# Substitutions in a minibinder against NADH dehydrogenase [ubiquinone] 1 alpha subcomplex assembly factor 3

Target sequence (canis group): MDVTPIIYANQNVITGYGKGKFFINDNIYLGSHIIFPNKIISYLNLNISNLENIIELLDETLDIVLIGTGKDHIFLPNEVKDNFLKRGFNLEHMSTGAVCRTYNILLYEGRNVCAALISL

Starting minibinder: DEIYPVMTEEELEELKRLIKEKAKEGNKDAVKLIYKILKAPGEEEFKAIYEEAKKELVKKGYIKKNQ

Computed backbone of the complex, before any changes:
């Protein structure tokens, strides 16, 4: 019996994005979302100015938090990154498309990863 | 405005394998090239950078030709 495929089959994989949507496994999600391996949180008003509000939604066991900043990569102020780090979270930011690719890689490697995605 | 696939299963498996292999070898330059692929801002750019980065890895001797 091989238990490895069972672990992967229970997790949220981002298969597509665009036109204000995310495709996760066989489902469509409208607007900005926070994607965890085992849960999805809708957060329609997610933007650069309110990212810190997600900290209270984060599981303490996360290895890394990925911030998808939309169509283009937007640099976050060091203060924002420091606030996540003070709460124990490593933060990376890039365009939303890049986060989708990176999240899937880290998920496949068995990392406990979160993707907070501003939709396109 | 389009809907983009994130990446193919083949691309995902190749990138995962290369990152793991080159990181184990301590090859920071190869790992940086592979991460450049992931950080491509759009899917057309991803495909182009994916092929360009593989050529650079071959040129530097980090991987074999025809992969």
């Amino acid at each position: 019996m091989d238990v490895t495929p069972i672990i992967y089959a229970n997790q949220n994989v981002i298969t597509g994005y665009g036109k204000g949507k995310f495709f996760i496994n066989d489902n469509i999600y409208l607007g900005s979302h926070i994607i965890f391996p085992n849960k999805i949180i809708s957060y329609l008003n997610l933007n650069i100015s309110n990212l810190e509000n997600i900290i209270e939604l984060l599981d303490e066991t996360l290895d890394i938090v990925l911030i998808g900043t939309g169509k283009d990569h937007i640099f976050l102020p060091n203060e924002v990154k420091d606030n996540f780090l003070k709460r124990g979270f490593n933060l990376e930011h890039m365009s939303t498309g890049a986060v989708c690719r990176t999240y899937n890689i880290l998920l496949y490697e068995g990392r406990n990863v979160c993707a907070a995605l501003i939709s396109l | 405005d389009e809907i983009y696939p994130v990446m193919t299963e083949e691309e995902l498996e190749e990138l995962k394998r290369l990152i793991k292999e080159k990181a184990k070898e301590g090859n920071k330059d190869a790992v940086k090239l592979i991460y450049k692929i992931l950080k491509a801002p759009g899917e057309e750019e991803f495909k182009a950078i994916y092929e360009e980065a593989k050529k650079e890895l071959v040129k530097k001797g980090y991987i074999k030709k025809n992969q």

Nothing was measured at the bench; all structures and effects on binding were computed.

## Glutamate 2 to alanine, tyrosine 4 to phenylalanine, lysine 16 to methionine, leucine 38 to arginine

By the model's reckoning, this candidate bound far more weakly than the starting design, and it could not be placed reliably. Binder Leu38 had rested against target Arg101 and Ile105, so an arginine there may have met charge repulsion, though any of the four substitutions could have contributed.

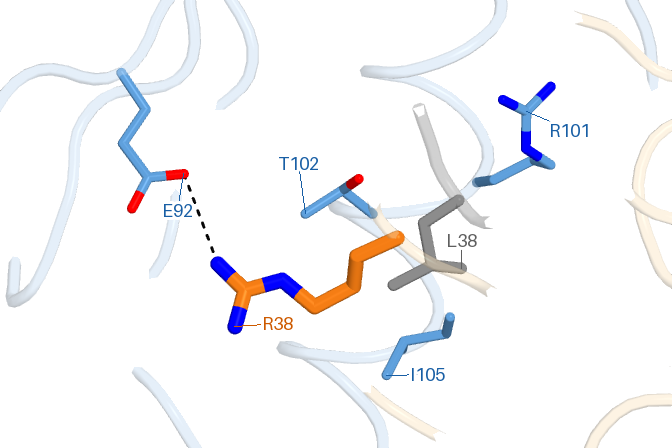
Leucine 38 to arginine near target Arg101 and Ile105, with the old side chain gray, the new one orange and target residues blue. Dashes in these pictures mark polar contacts in a single prediction; the text follows the consensus of the predictions, so the two can differ.

## Glutamate 43 to proline

This candidate's predicted binding was far stronger, and it became the current lead. Binder Glu43 had hydrogen-bonded to target Tyr17 and formed a salt bridge with target Arg101, whereas proline only grazed Tyr17. Binder Lys39 gained a salt bridge to target Glu92, while binder Leu12 loosened from target Ile105 and Tyr108. The contacts hardly explained so large a gain; proline may have steadied the beginning of the binder's third helix.

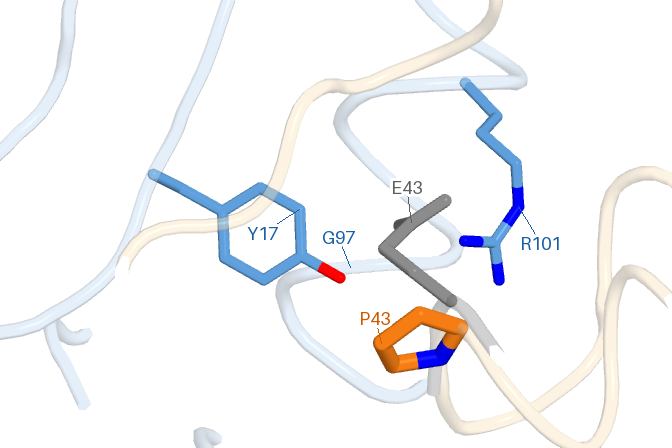
Glutamate 43 to proline, with target Tyr17, Gly97 and Arg101.

## Valine 6 to serine

With serine introduced, predicted affinity fell sharply. Binder Val6 had nestled among target residues Ile14 to Tyr17, Cys100 and Arg101. Serine kept the backbone hydrogen bond to target Thr15 and added a bond to the Ile14 backbone, but packed only against Cys100; binder Lys39 also left target Met94. A polar bond was apparently a poor exchange for nonpolar packing.

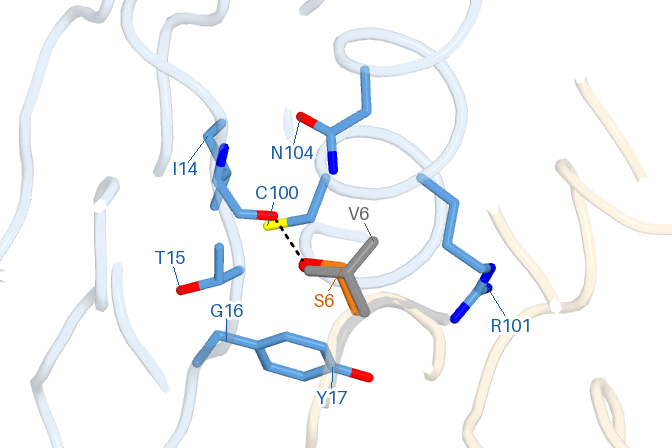
Valine 6 to serine among target Ile14, Thr15, Cys100 and Arg101.

## Proline 5 to isoleucine, leucine 12 to proline, tyrosine 35 to phenylalanine, leucine 38 to valine

Per the model, binding moved far below the current lead's, with no dependable pose. Proline may have disrupted the binder's first helix, and the shorter valine may have fitted poorly against target Arg101 and Ile105, but neither was tested alone.

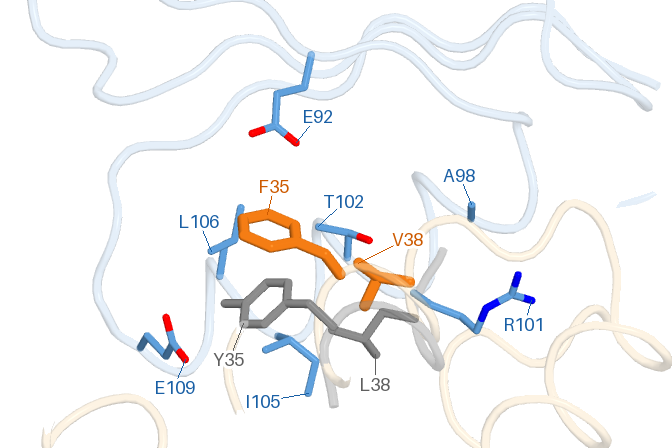
Leucine 38 to valine and tyrosine 35 to phenylalanine, overlaid on the earlier pose near target Arg101, Ile105 and Glu109.

## Glutamate 2 to leucine, lysine 16 to leucine, lysine 39 to glutamate, proline 43 to serine

The model judged this candidate a much weaker binder and left its position uncertain. Binder Lys39 had paired with target Glu92 and lain against target Met94, so reversing its charge plausibly brought repulsion. The beneficial proline was also gone, confounding that reading.

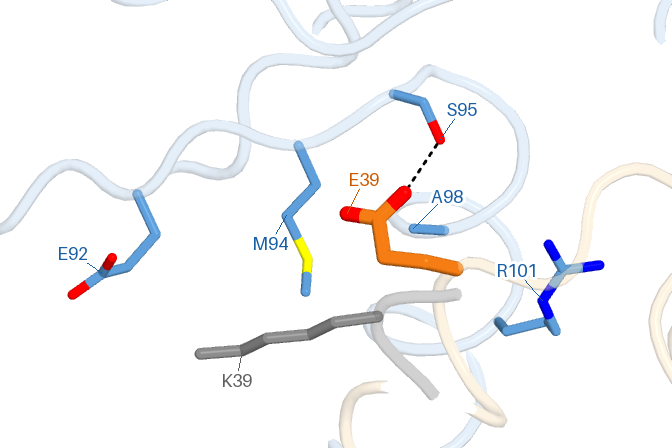
Lysine 39 to glutamate near target Glu92 and Met94.

## Tyrosine 4 to tryptophan, isoleucine 19 to leucine

Computed binding for this pair was far weaker than the current lead's. Binder Trp4 kept tyrosine's backbone hydrogen bond and packing with target Tyr17, and binder Leu19, like isoleucine, only brushed target Ile105 and Glu109. The contacts left the loss unexplained.

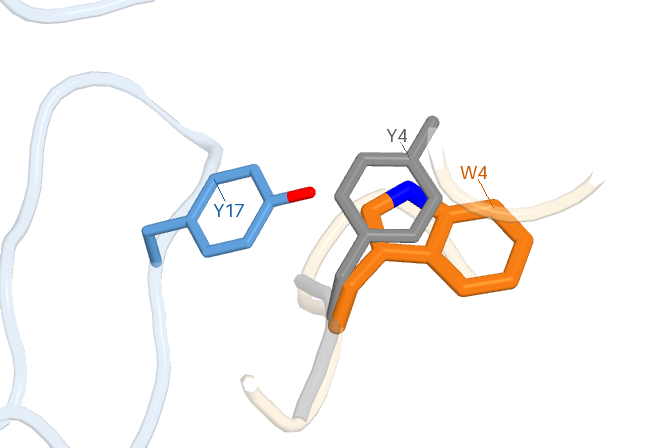
Tyrosine 4 to tryptophan beside target Tyr17.

## Glutamate 2 to histidine, proline 5 to glutamate, tyrosine 35 to phenylalanine, leucine 38 to alanine

With these substitutions, expected affinity dropped steeply, and no trustworthy complex emerged. Of the binder residues replaced, only Leu38 had made substantial contact. Alanine would cover less of target Arg101 and Ile105, although its share of the loss was not isolated.

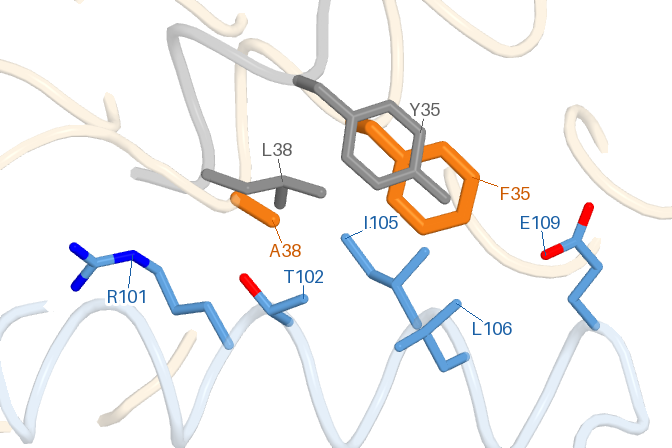
Leucine 38 to alanine and tyrosine 35 to phenylalanine, with target Arg101, Ile105 and Leu106.

## Leucine 12 to histidine

Modelled binding moved neither up nor down appreciably, so the current lead kept leucine. In the binder's first helix, Leu12 had only skimmed target Tyr8 and Ile105, while histidine settled against target Asn104 and Tyr108. Its polar ring seemed to suit those neighbours, but the closer fit alone brought no clear advantage.

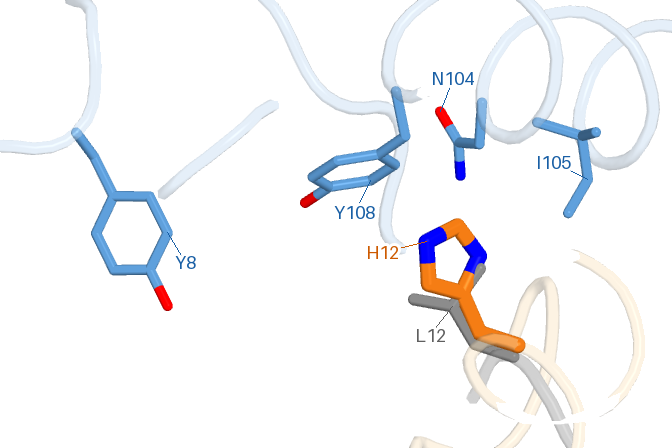
Leucine 12 to histidine near target Asn104, Ile105 and Tyr108.

## Lysine 16 to phenylalanine, lysine 39 to leucine, proline 43 to valine, phenylalanine 46 to aspartate

By the model's estimate, this was a far weaker binder, without a credible pose. It gave up binder Pro43, the lysine that paired with target Glu92, and the aromatic ring that lay against target Arg101. Any of those losses could have mattered.

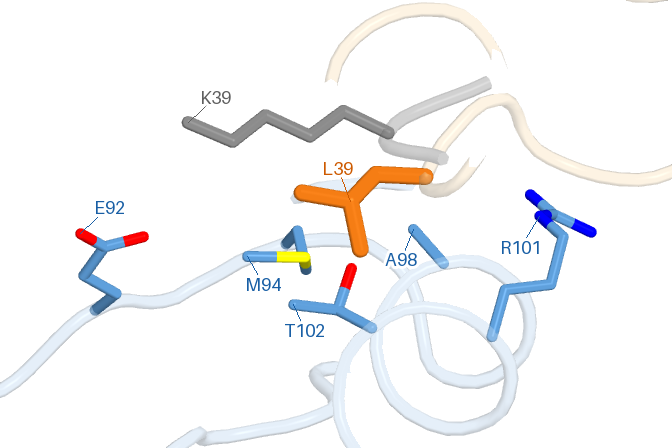
Lysine 39 to leucine, superimposed on the earlier pose near target Glu92 and Met94.

## Leucine 38 to serine

This single substitution gave much weaker predicted binding than the current lead. In the binder's second helix, serine retained the backbone hydrogen bond to target Arg101, still touched Arg101 and Ile105, and added a hydrogen bond to target Thr102. Binder Tyr35 also gained contact with target Glu109. The loss despite these additions suggested that leucine's nonpolar bulk, or its preference for helices, mattered more.

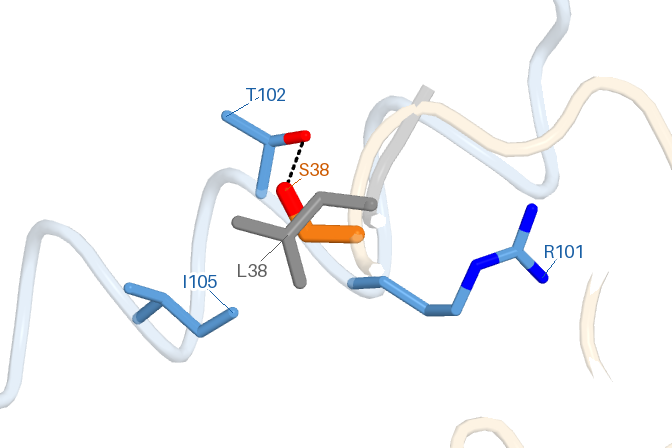
Leucine 38 to serine, with target Arg101, Thr102 and Ile105.

## Isoleucine 37 to lysine

With lysine introduced, computed affinity fell heavily, and the binder's placement became uncertain. Binder Ile37 had scarcely reached target Arg101, so direct contacts explained little. The isoleucine may instead have supported the binder's own fold.

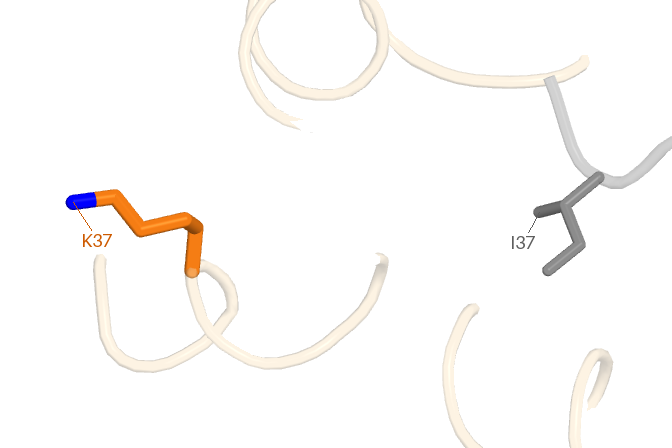
Isoleucine 37 to lysine, laid onto the earlier pose, with no target residue close enough to draw.

## Leucine 12 to asparagine, tyrosine 35 to histidine, alanine 40 to glutamine, proline 41 to tyrosine

Per the model, binding moved sharply downward, leaving no reliable complex. Binder Ala40 and Pro41 had made backbone hydrogen bonds to target Arg101 and Ser95, respectively. Replacing them may have reshaped that loop, though the two helix substitutions could also have been responsible.

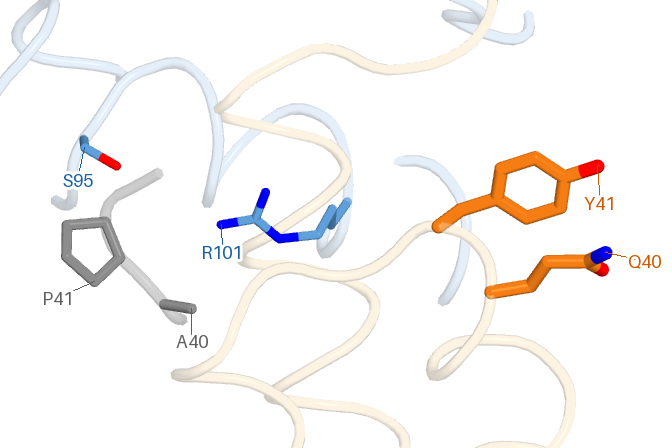
Proline 41 to tyrosine and alanine 40 to glutamine, overlaid on the earlier pose beside target Ser95 and Arg101.

## Tyrosine 4 to leucine, leucine 15 to glutamine

The model rated this candidate far weaker than the current lead and could not dock it convincingly. Binder Tyr4 had lain against target Tyr17, while binder Leu15 had only approached target Ile105. Lost aromatic packing and a less stable first helix were both plausible causes.

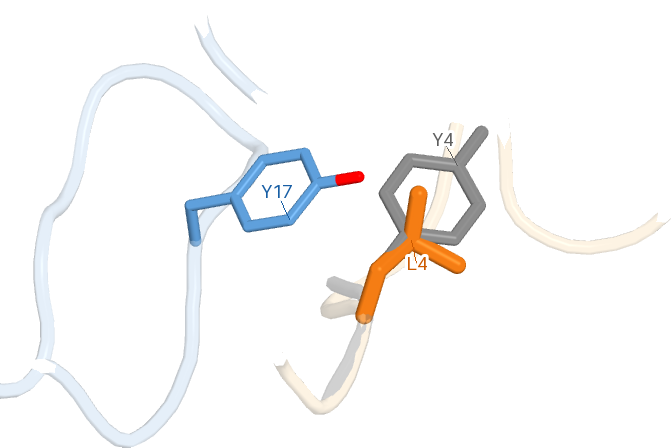
Tyrosine 4 to leucine beside target Tyr17.

## Isoleucine 3 to leucine, valine 6 to leucine, methionine 7 to isoleucine, proline 43 to isoleucine

Predicted binding here was much weaker, with the pose unresolved. Binder Ile3 had contacted target Lys19 and Phe23, Val6 had occupied the site around target Cys100, and Met7 had met target Arg101 and Ile105. All stayed hydrophobic, hinting that shape mattered, but losing Pro43 might have been enough.

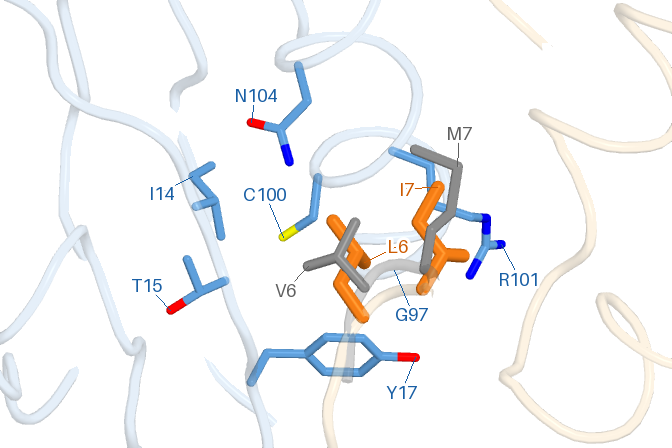
Valine 6 to leucine and methionine 7 to isoleucine near target Ile14, Cys100 and Arg101.

## Leucine 38 to asparagine

With asparagine in place, expected affinity fell far, and the model found no secure pose. As with serine, a polar side chain seemed a poor replacement for leucine against target Ile105 and Arg101.

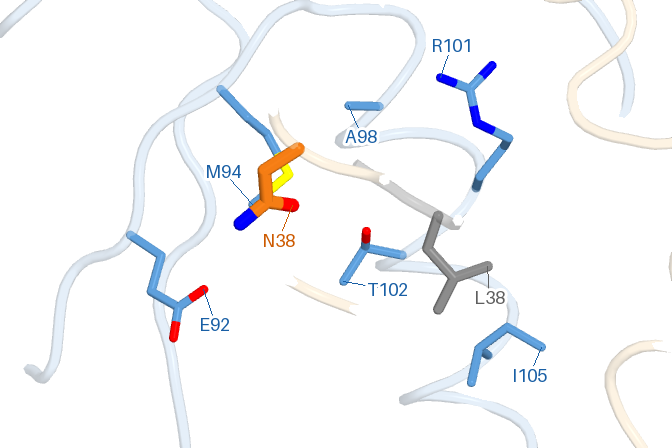
Leucine 38 to asparagine, superimposed on the earlier pose near target Arg101, Thr102 and Ile105.

## Glutamate 2 to asparagine, isoleucine 19 to alanine

Modelled binding moved steeply downward. Binder position 2 remained at the fringe of target Tyr17, Gly18 and Lys19. Alanine lost isoleucine's faint contact with target Ile105, and binder Lys39 lost its salt bridge to target Glu92. Shrinking position 19 may have loosened the binder's helices, though the substitutions were not separated.

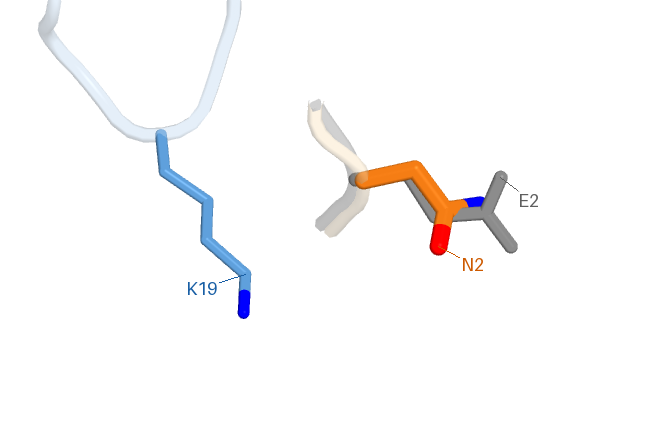
Glutamate 2 to asparagine beside target Lys19.

## Aspartate 1 to tyrosine, leucine 38 to phenylalanine

By the model's reckoning, this candidate bound far more weakly and had no well-defined pose. Binder Asp1 had only grazed target Lys19, whereas Leu38 had sat against target Arg101 and Ile105. A rigid ring may have fitted badly there, although the terminal substitution could not be ruled out.

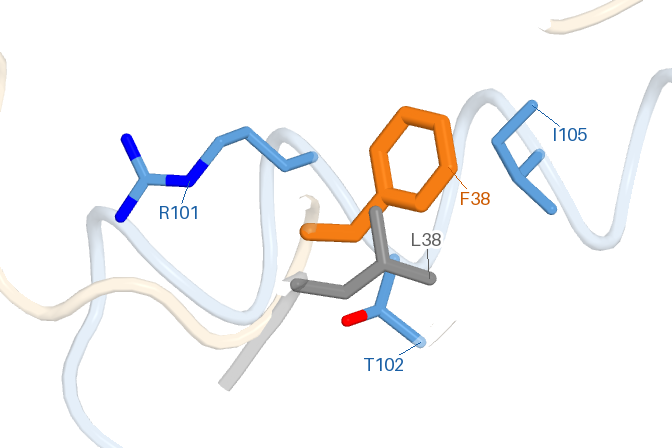
Leucine 38 to phenylalanine, with target Arg101, Thr102 and Ile105.

## Leucine 12 to histidine, lysine 16 to leucine

This pair's predicted binding was stronger, and both substitutions joined Pro43 in the current lead. Binder His12 packed against target Asn104, Ile105 and Tyr108, where leucine had made little contact. Binder Leu16 kept lysine's contact with target Tyr108 and added Ile105, while binder Val6 slipped from target Gly16.

Since His12 alone had been neutral, Leu16 made the difference in this setting, plausibly by giving the target helix a better hydrophobic partner. Whether it needed His12 remained open; its earlier appearance had been in a much weaker candidate with three other substitutions.

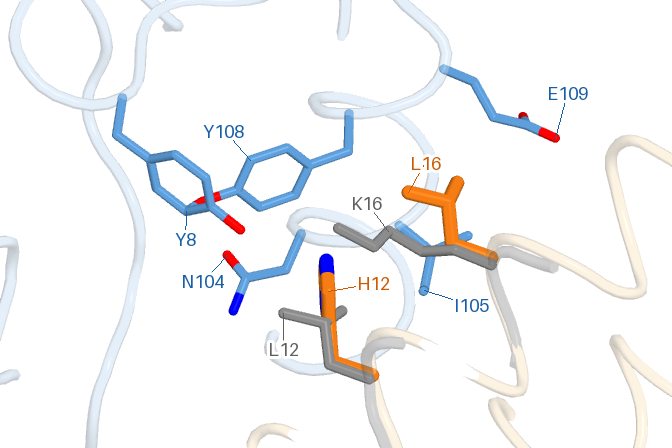
Lysine 16 to leucine and leucine 12 to histidine near target Asn104, Ile105 and Tyr108.

## Glutamate 2 to asparagine, isoleucine 3 to valine, isoleucine 19 to histidine, tyrosine 35 to methionine

With these introduced, predicted affinity rose, and all four were kept. Binder His19 packed against target Ile105 and Glu109, which isoleucine had merely brushed, and hydrogen-bonded to Glu109. Binder Tyr35 had by then been bonding to that glutamate and touching target Leu106; methionine gave up both and only grazed target Thr102. Binder Leu16 gained contact with Glu109, binder Val3 preserved the packing with target Lys19 and Phe23, and binder Asn2 stayed peripheral.

In effect, target Glu109 had changed partners from the binder's second helix to its first. That may have driven the gain, but no single substitution could be credited.

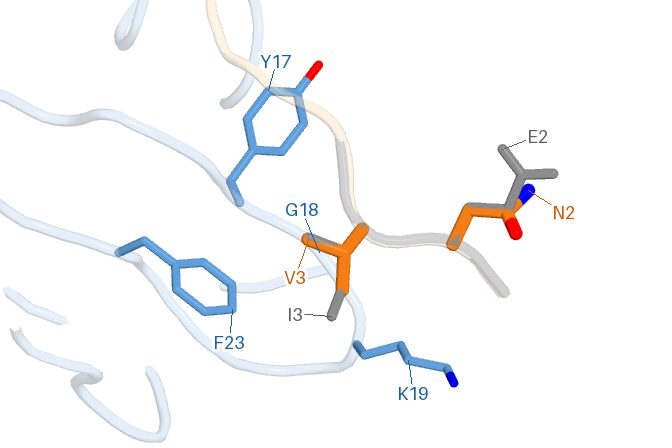
Isoleucine 3 to valine and glutamate 2 to asparagine, with target Tyr17, Gly18, Lys19 and Phe23.

## The resulting design and the target's preferences

The best design combined glutamate 43 to proline, leucine 12 to histidine and lysine 16 to leucine with the last candidate's four substitutions. It was predicted to bind far more strongly than the start, with a confidently modelled interface.

Final sequence: DNVYPVMTEEEHEELLRLHKEKAKEGNKDAVKLIMKILKAPGPEEFKAIYEEAKKELVKKGYIKKNQ

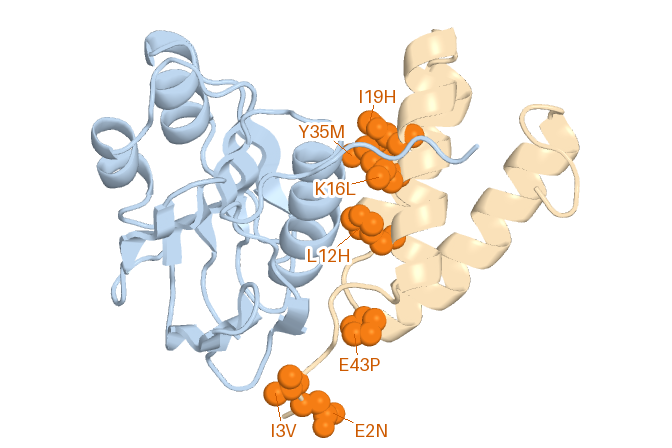
The final complex, with the target pale blue, the binder pale orange and side chains that differ from the start as orange spheres.

The predictions favored an amino-terminal binder loop that paired its backbone with target Thr15 and Tyr17, carrying tyrosine at position 4, a compact nonpolar valine at 6, and hydrophobic side chains at 3 and 7. Along the binder's first helix, they favored Leu16 flanked by the polar rings of His12 and His19, together covering target Asn104, Ile105, Tyr108 and Glu109.

Around target Arg101, they favored packing from binder Met7, Leu38 and Phe46, with backbone hydrogen bonds from Leu38 and Ala40. Nearby, the preferred binder kept a positive Lys39 opposite target Glu92, Pro41 beside target Ser95, and proline at 43, the only single substitution to give a large predicted gain.

The clearest things to avoid were polar replacements at binder positions 6, 37 and 38, even when they added a hydrogen bond. Every candidate that replaced Leu38 was predicted to bind far more weakly, including those with other hydrophobic residues there, although those always carried additional substitutions.